# Fitting a minibinder to a fasciclin surface

How can a small protein grip a surface that mixes oily and polar chemistry? The target, a Beta-Ig-H3/fasciclin protein from Haliscomenobacter, presents helices bearing methionines and threonines, with aspartates and glutamines nearby. A partner must cover nonpolar groups without stranding polar ones away from water.

Target sequence: MRLFTSAILGCLLMSLATSCGSSAAIPQMEDFNAVLKKVGNTTTYQMLIATAGGMPQLLGDKVKGTLIVPTDDAFNQLGGQALMDLMDAQKTADQMSMLKKHVLNLPLSPKKLAAMGSVTTVEGTSITVKNESNVLSFGDAKVISSWQTEEGMVYIVNKVIK

Starting binder, 69 residues: SLEEALRKLERIRRRLEEMRERGIDPRTVDQLTKFYNIFAEDVEKRARGDPAFLKKLQKMLDFMEEQLQ

Predicted structure:
């Protein structure tokens, strides 16, 4: 069976729905890597994950959780020195700490996140979550797009969480 | 080895120039150019005599080459 045609058919059914709100469904992808490839503008994040040893280093053997993924533009906004520090092969612990500030241990939907008002990252930092005019944010980082996968949720954001 | 890292850097530089000249994927090329500048400086300053650092740097260069295919 061509599984992608089944997913496309699901999107087609949404366009035929009797409800105006049915088009608000979160896009589905197979796994976290599929989202990163699909979205683009995530080259910095992908490099950091790859050099850290992949998702299991952040989420353990059961890769299930929520990723908060800054765009390349977001990383570049840190400035040249901060970007150089993130790419420094001698600062592995700082790189891992930064990555863990962008990971949550549970798949958390936008509704769940908004109801909670705050989350604790794998790194241990608490982040305020807001949903203002249907724009979800993690502290100062605003969500640009949201994605659902078999491994959990991915939120593409416009700023690096510090 | 340092010699392998230098060869990877040269391949990356040539491929980035080629892609830029052809207008292929300009956002990715711009981002990888920033990384190339960082890693080229690191090879010159710190890769000599530190095998663990060089090994990690080579993983970063391998990722870059993978993106440039």
């Amino acid at each position: 069976m061509r599984l992608f045609t089944s997913a496309i058919l699901g999107c087609l059914l949404m366009s035929l729905a009797t409800s105006c709100g049915s088009s608000a469904a979160i896009p589905q992808m197979e796994d976290f890597n599929a989202v990163l490839k699909k979205v683009g503008n995530t080259t910095t994040y992908q490099m950091l994950i790859a050099t850290a040893g992949g998702m299991p280093q952040l989420l353990g053997d059961k890769v299930k959780g929520t990723l908060i993924v800054p765009t390349d533009d977001a990383f570049n906004q840190l400035g040249g020195q901060a970007l150089m520090d993130l790419m420094d092969a001698q600062k592995t612990a700082d790189q891992m700490s930064m990555l863990k500030k962008h990971v949550l241990n549970l798949p958390l939907s936008p509704k769940k996140l908004a109801a909670m008002g705050s989350v604790t990252t794998v790194e241990g930092t608490s982040i305020t979550v807001k949903n203002e005019s249907n724009v979800l944010s993690f502290g100062d980082a605003k969500v640009i797009s949201s994605w659902q996968t078999e491994e959990g949720m991915v939120y593409i954001v416009n700023k690096v969480i510090k | 080895s340092l010699e392998e890292a230098l060869r990877k850097l040269e391949r990356i530089r040539r491929r980035l120039e080629e892609m830029r000249e052809r207008g292929i994927d300009p956002r990715t090329v711009d981002q990888l150019t920033k990384f190339y500048n960082i890693f080229a400086e690191d090879v010159e300053k710190r890769a000599r005599g530190d095998p663990a650092f060089l090994k990690k740097l080579q993983k970063m260069l391998d990722f870059m080459e993978e993106q440039l295919q």

All structures and changes in binding here are computed, and none was checked by experiment. Each mutant is built on and compared with the template, the best design so far. Mutations always refer to the binder, which meets the target through its second and third helices and the loop between them.

## F35->E

Claim: F35->E binds better than the template. Do you agree?

Prediction: Disagree; it binds worse. In helix 2, F35 rests against target T44, M47 and M87. With glutamate, no reliable bound arrangement emerges, probably because a charge fares poorly among methionines.

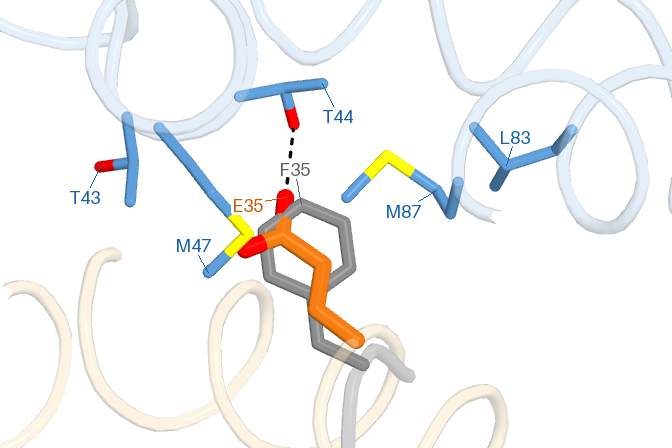
F35->E near target T44, M47 and M87, with the old side chain gray, the new one orange and target residues blue. Here and below, any dashes link polar atoms that lie close in one sampled model; some don't hold up in repeat predictions, and the text doesn't count them.

## R27->S + F35->L + F39->L + Q67->N

Would these mutations impair recognition of the target?

Prediction: Yes, recognition suffers. In helix 2, S27 gives up arginine's hydrogen bond to target N41 and salt bridge to D73, while L35 loses target T44 and L39 loses M47. Position 67 makes no lasting contact either way. The blame cannot be assigned to one mutation.

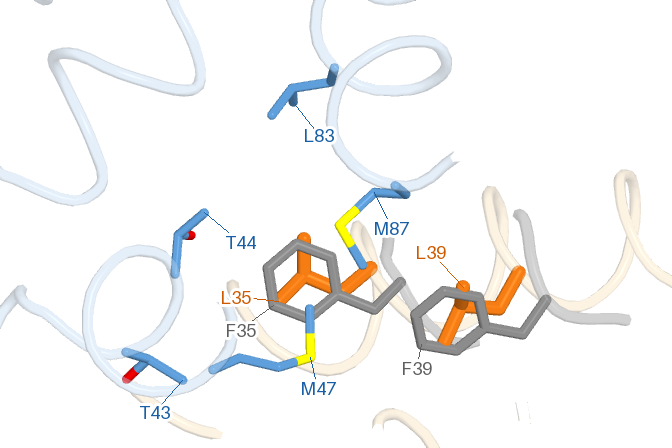
F35->L and F39->L near target T44, M47 and M87.

## D50->G

Would D50->G bind more weakly or more strongly?

Prediction: More strongly, most likely. The loop aspartate only grazes target Q90, and glycine has no persistent partner. Contacts do not explain the gain, though glycine's flexibility may suit the loop. This mutant becomes the template.

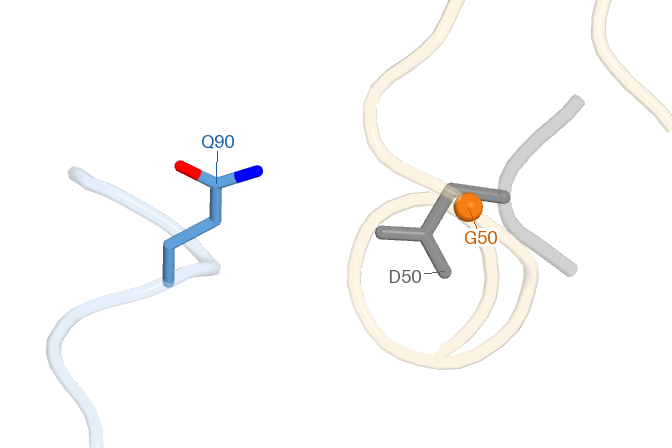
D50->G near target Q90.

## M60->L

Is M60->L positive, negative or null for affinity?

Prediction: Negative, most likely. Leucine in helix 3 keeps methionine's contacts with target T51 and M87 and adds M47. However, binder I38 loses target M87, F39 loses M47 and F53 loses Q90. Its shape may unsettle the surrounding packing.

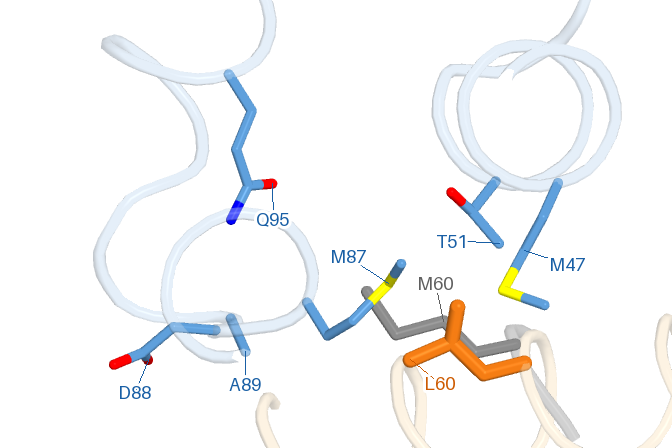
M60->L near target M47, T51 and M87.

## F35->L

Suppose someone claims that F35->L improves binding. Would you agree?

Prediction: Disagree; binding weakens. The ring spans target T43, T44, M47 and M87, whereas leucine reaches only M47. Binder K56 also loses its hydrogen bond to target T92. In this template, a smaller nonpolar side chain apparently covers too little.

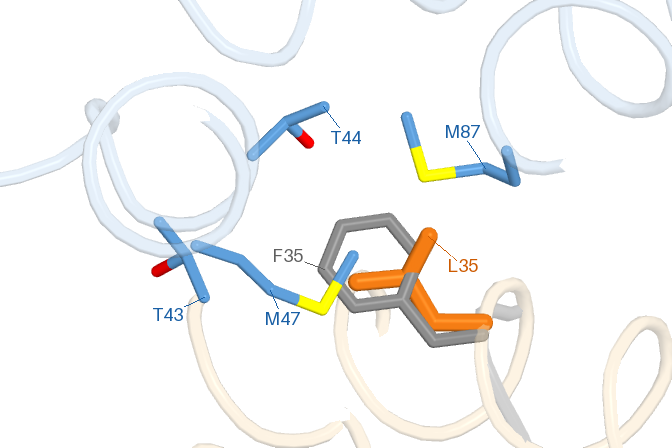
F35->L near target T43, T44, M47 and M87.

## F35->R

Is it true that F35->R impairs recognition?

Prediction: True, and severely. The ring's threonine and methionine contacts give way to a complex that cannot be placed with confidence. Together with the glutamate mutant, this suggests that the patch resists either charge.

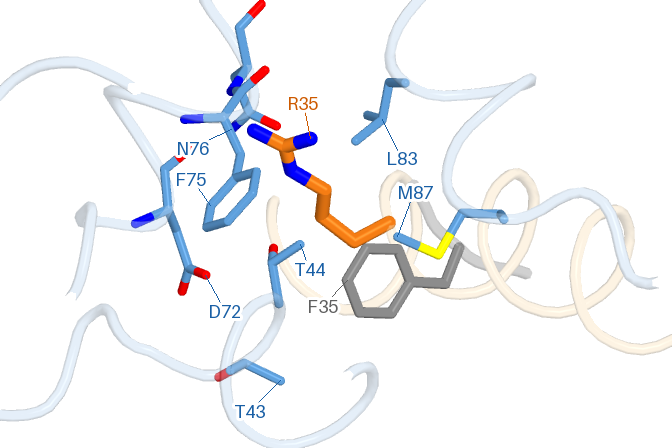
F35->R, laid onto the template's pose, near target T43, T44, D72 and M87.

## L32->F + G49->D + F63->A + M64->I

Does this combination weaken or strengthen binding?

Prediction: It most likely weakens it greatly. In helix 3, F63 lies against target Q46, M47 and A50, while alanine merely brushes that area. F32 retains target T43, D49 settles against Q90 and I64 against M47, but binder K34 loses target N76. Removing the ring is a plausible cause, though it is not tested alone.

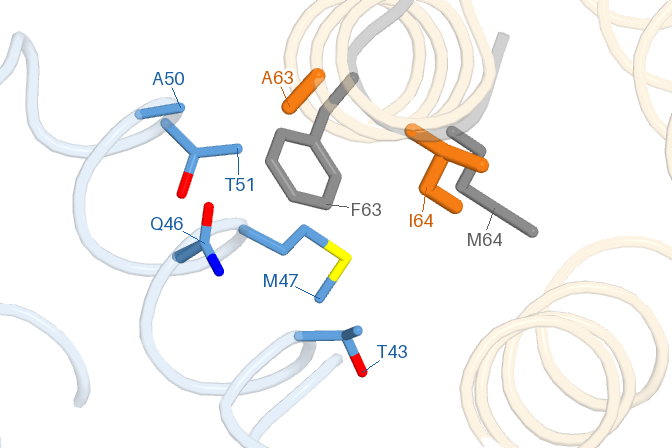
F63->A and M64->I near target Q46, M47 and A50.

## R27->Q + I38->Y + F53->L + M60->I

How would you rate this set for affinity: positive, negative or null?

Prediction: Probably negative. Q27 hardly reaches target N41. In helix 2, I38 contacts target L83, M84 and M87, but tyrosine keeps only M84. L53 preserves target A89 and Q90, I60 trades M87 for M47, and binder F39 loses M47. Thinner nonpolar packing may be responsible, but no mutation is isolated.

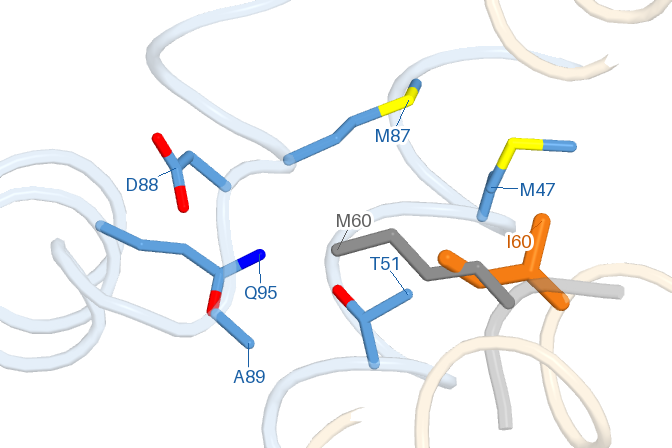
M60->I near target M47, T51 and M87.

## R46->G

Claim: R46->G outbinds the template. Agree or disagree?

Prediction: Disagree; they are about equal. The loop loses its salt bridge to target D88, and binder K56 its hydrogen bond to target T92. Water competes well for exposed charges, which may explain the indifference. The template keeps R46.

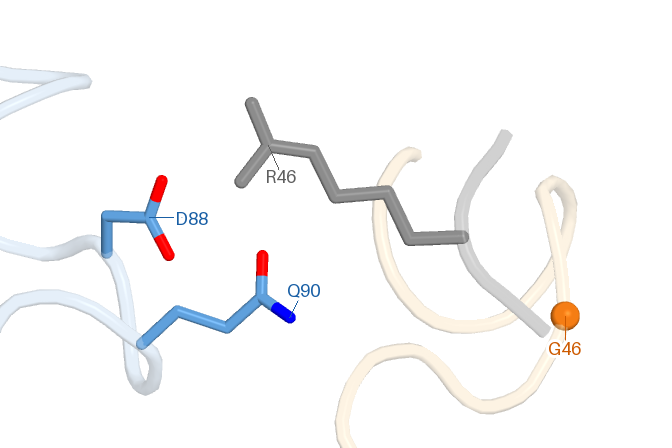
R46->G near target D88 and Q90.

## F39->W

Would F39->W harm recognition?

Prediction: No, recognition holds steady. Tryptophan keeps target M87 but loses M47. Binder K59 gains target T51 and F63 gains T43, while F53 leaves A89 and Q90, and M60 leaves M87. These shifts may cancel, and the template stays.

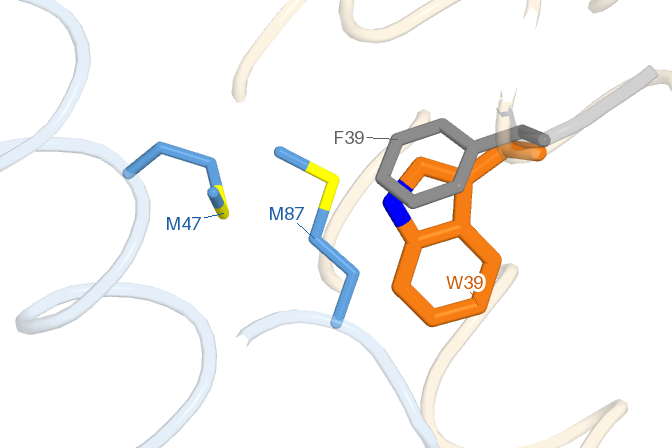
F39->W near target M47 and M87.

## F39->L

Would you expect weaker or stronger binding from F39->L?

Prediction: Stronger, most likely. Leucine also keeps target M87 and loses M47, while binder K34 gains target L83 and F63 gains T43. It may let neighbors settle without the losses seen with tryptophan. A mutation from an unsuccessful combination thus helps alone, and it enters the template.

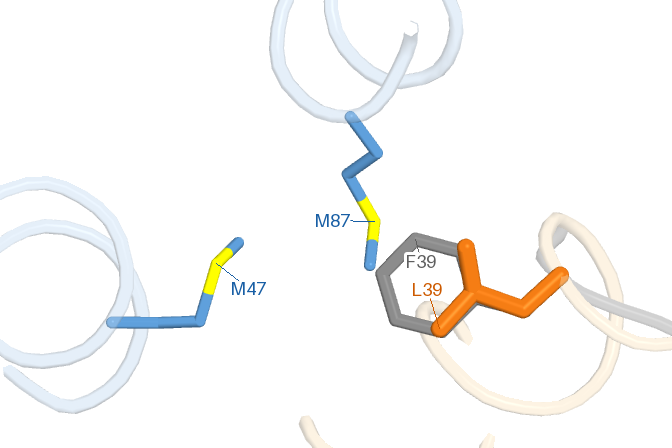
F39->L near target M47 and M87.

## R46->L

Rate R46->L for affinity: positive, negative or null?

Prediction: Null, most likely. Here arginine hydrogen-bonds to the backbone of target M87, whereas leucine only skims D88 and A89. Binder Q67 gains a hydrogen bond to target K37. Again R46 seems dispensable, though it stays.

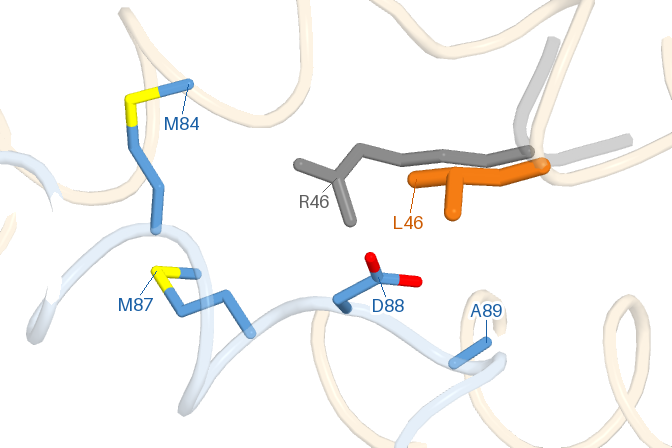
R46->L near target M87, D88 and A89.

## D42->M

Do you agree that D42->M makes a better binder?

Prediction: Disagree; it is roughly level. The helix 2 aspartate has no stable contact, while methionine reaches target M87. Binder K56 swaps target T51 for D88, K34 loses L83 and F53 loses A89, perhaps offsetting the new packing. The template is unchanged.

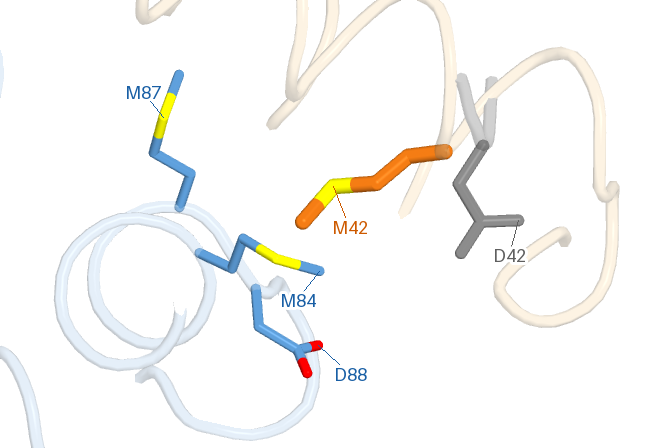
D42->M near target M84, M87 and D88.

## P26->T + T28->V + D42->M + M60->I

True or false: this set impairs recognition?

Prediction: False; recognition improves. M42 reaches target M87, and I60 exchanges T51 for M47 while retaining M87. V28 grazes target G40 and T43, and position 26 stays out of contact. Binder K56 moves from target T51 to M87, while K34 loses L83 and F53 loses A89. Fuller methionine coverage may help, but D42->M alone was neutral, so credit belongs to the set. All four join the template.

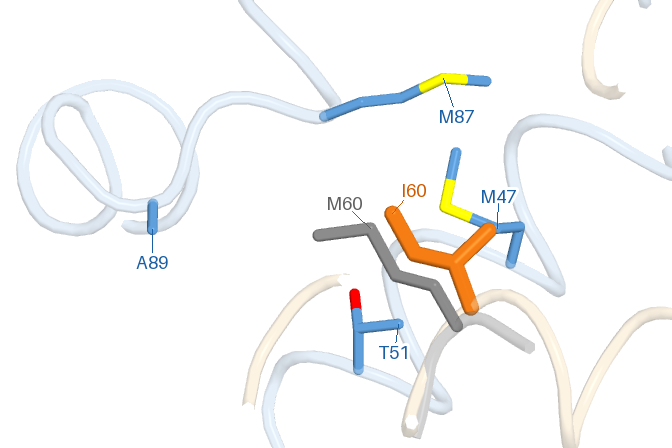
M60->I near target M47, T51 and M87.

## E3->A

Does E3->A loosen or tighten binding?

Prediction: Probably neither. Position 3 sits in helix 1, where neither side chain engages the target. The template keeps E3.

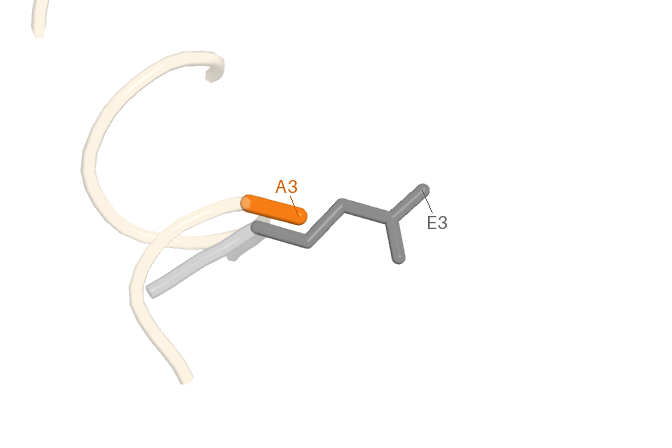
E3->A, with no target residue close enough to draw.

## F35->L

In the current template, is F35->L positive, negative or null for affinity?

Prediction: Most likely null. Leucine keeps target M87 but loses T43, T44 and M47. Binder I60 also loses M47, while M42 gains target D88. The contacts do not clearly explain why this mutation is now tolerated, though the changed neighbors may compensate. F35 stays.

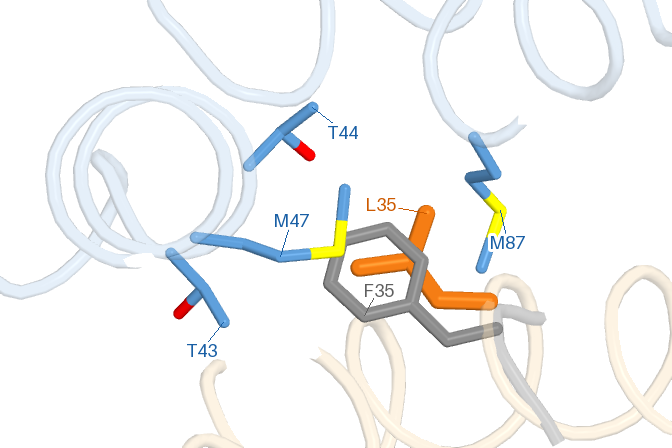
F35->L near target T43, T44, M47 and M87.

## What this target wants

The best design carries P26->T + T28->V + F39->L + D42->M + D50->G + M60->I. It is predicted to bind far better than the start, with a confidently modelled interface.

Final binder: SLEEALRKLERIRRRLEEMRERGIDTRVVDQLTKFYNILAEMVEKRARGGPAFLKKLQKILDFMEEQLQ

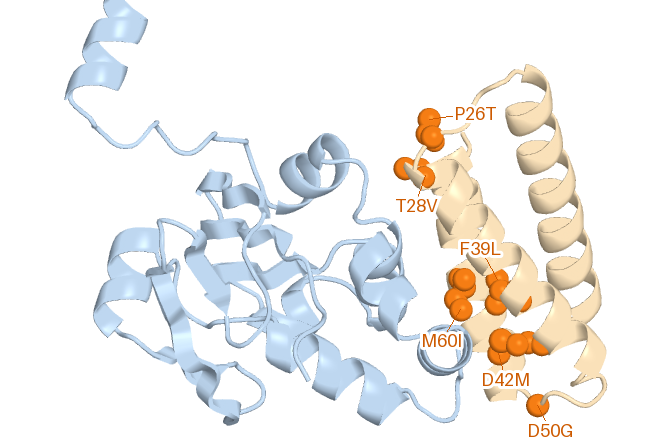
The final complex, with the target pale blue, the binder pale orange and side chains that differ from the start as orange spheres.

The predictions favor nonpolar coverage of target M47 and M87. Binder F35 spans both, along with T43 and T44. Phenylalanine is the safest choice there, with leucine tolerated only in the final background. I38, L39, M42 and I60 surround target M87, and F63 covers T43, Q46, M47 and A50. Leucine is preferred to either aromatic tried at 39, and glycine to aspartate at 50. Support for I38, M42, I60 and F63 comes from combined mutations.

At the polar rim, binder R27 pairs with target D73, Q31 hydrogen-bonds to T44 and N76, and K56 to Q95, although none is tested alone. The salt bridge from binder R46 to target D88 appears optional.

Above all, the predictions argue against a charge at binder position 35. They also discourage leucine at 60 and, less directly, alanine at 63 or tyrosine at 38. They favor judging each side chain with its neighbors, since a new contact can cost others nearby.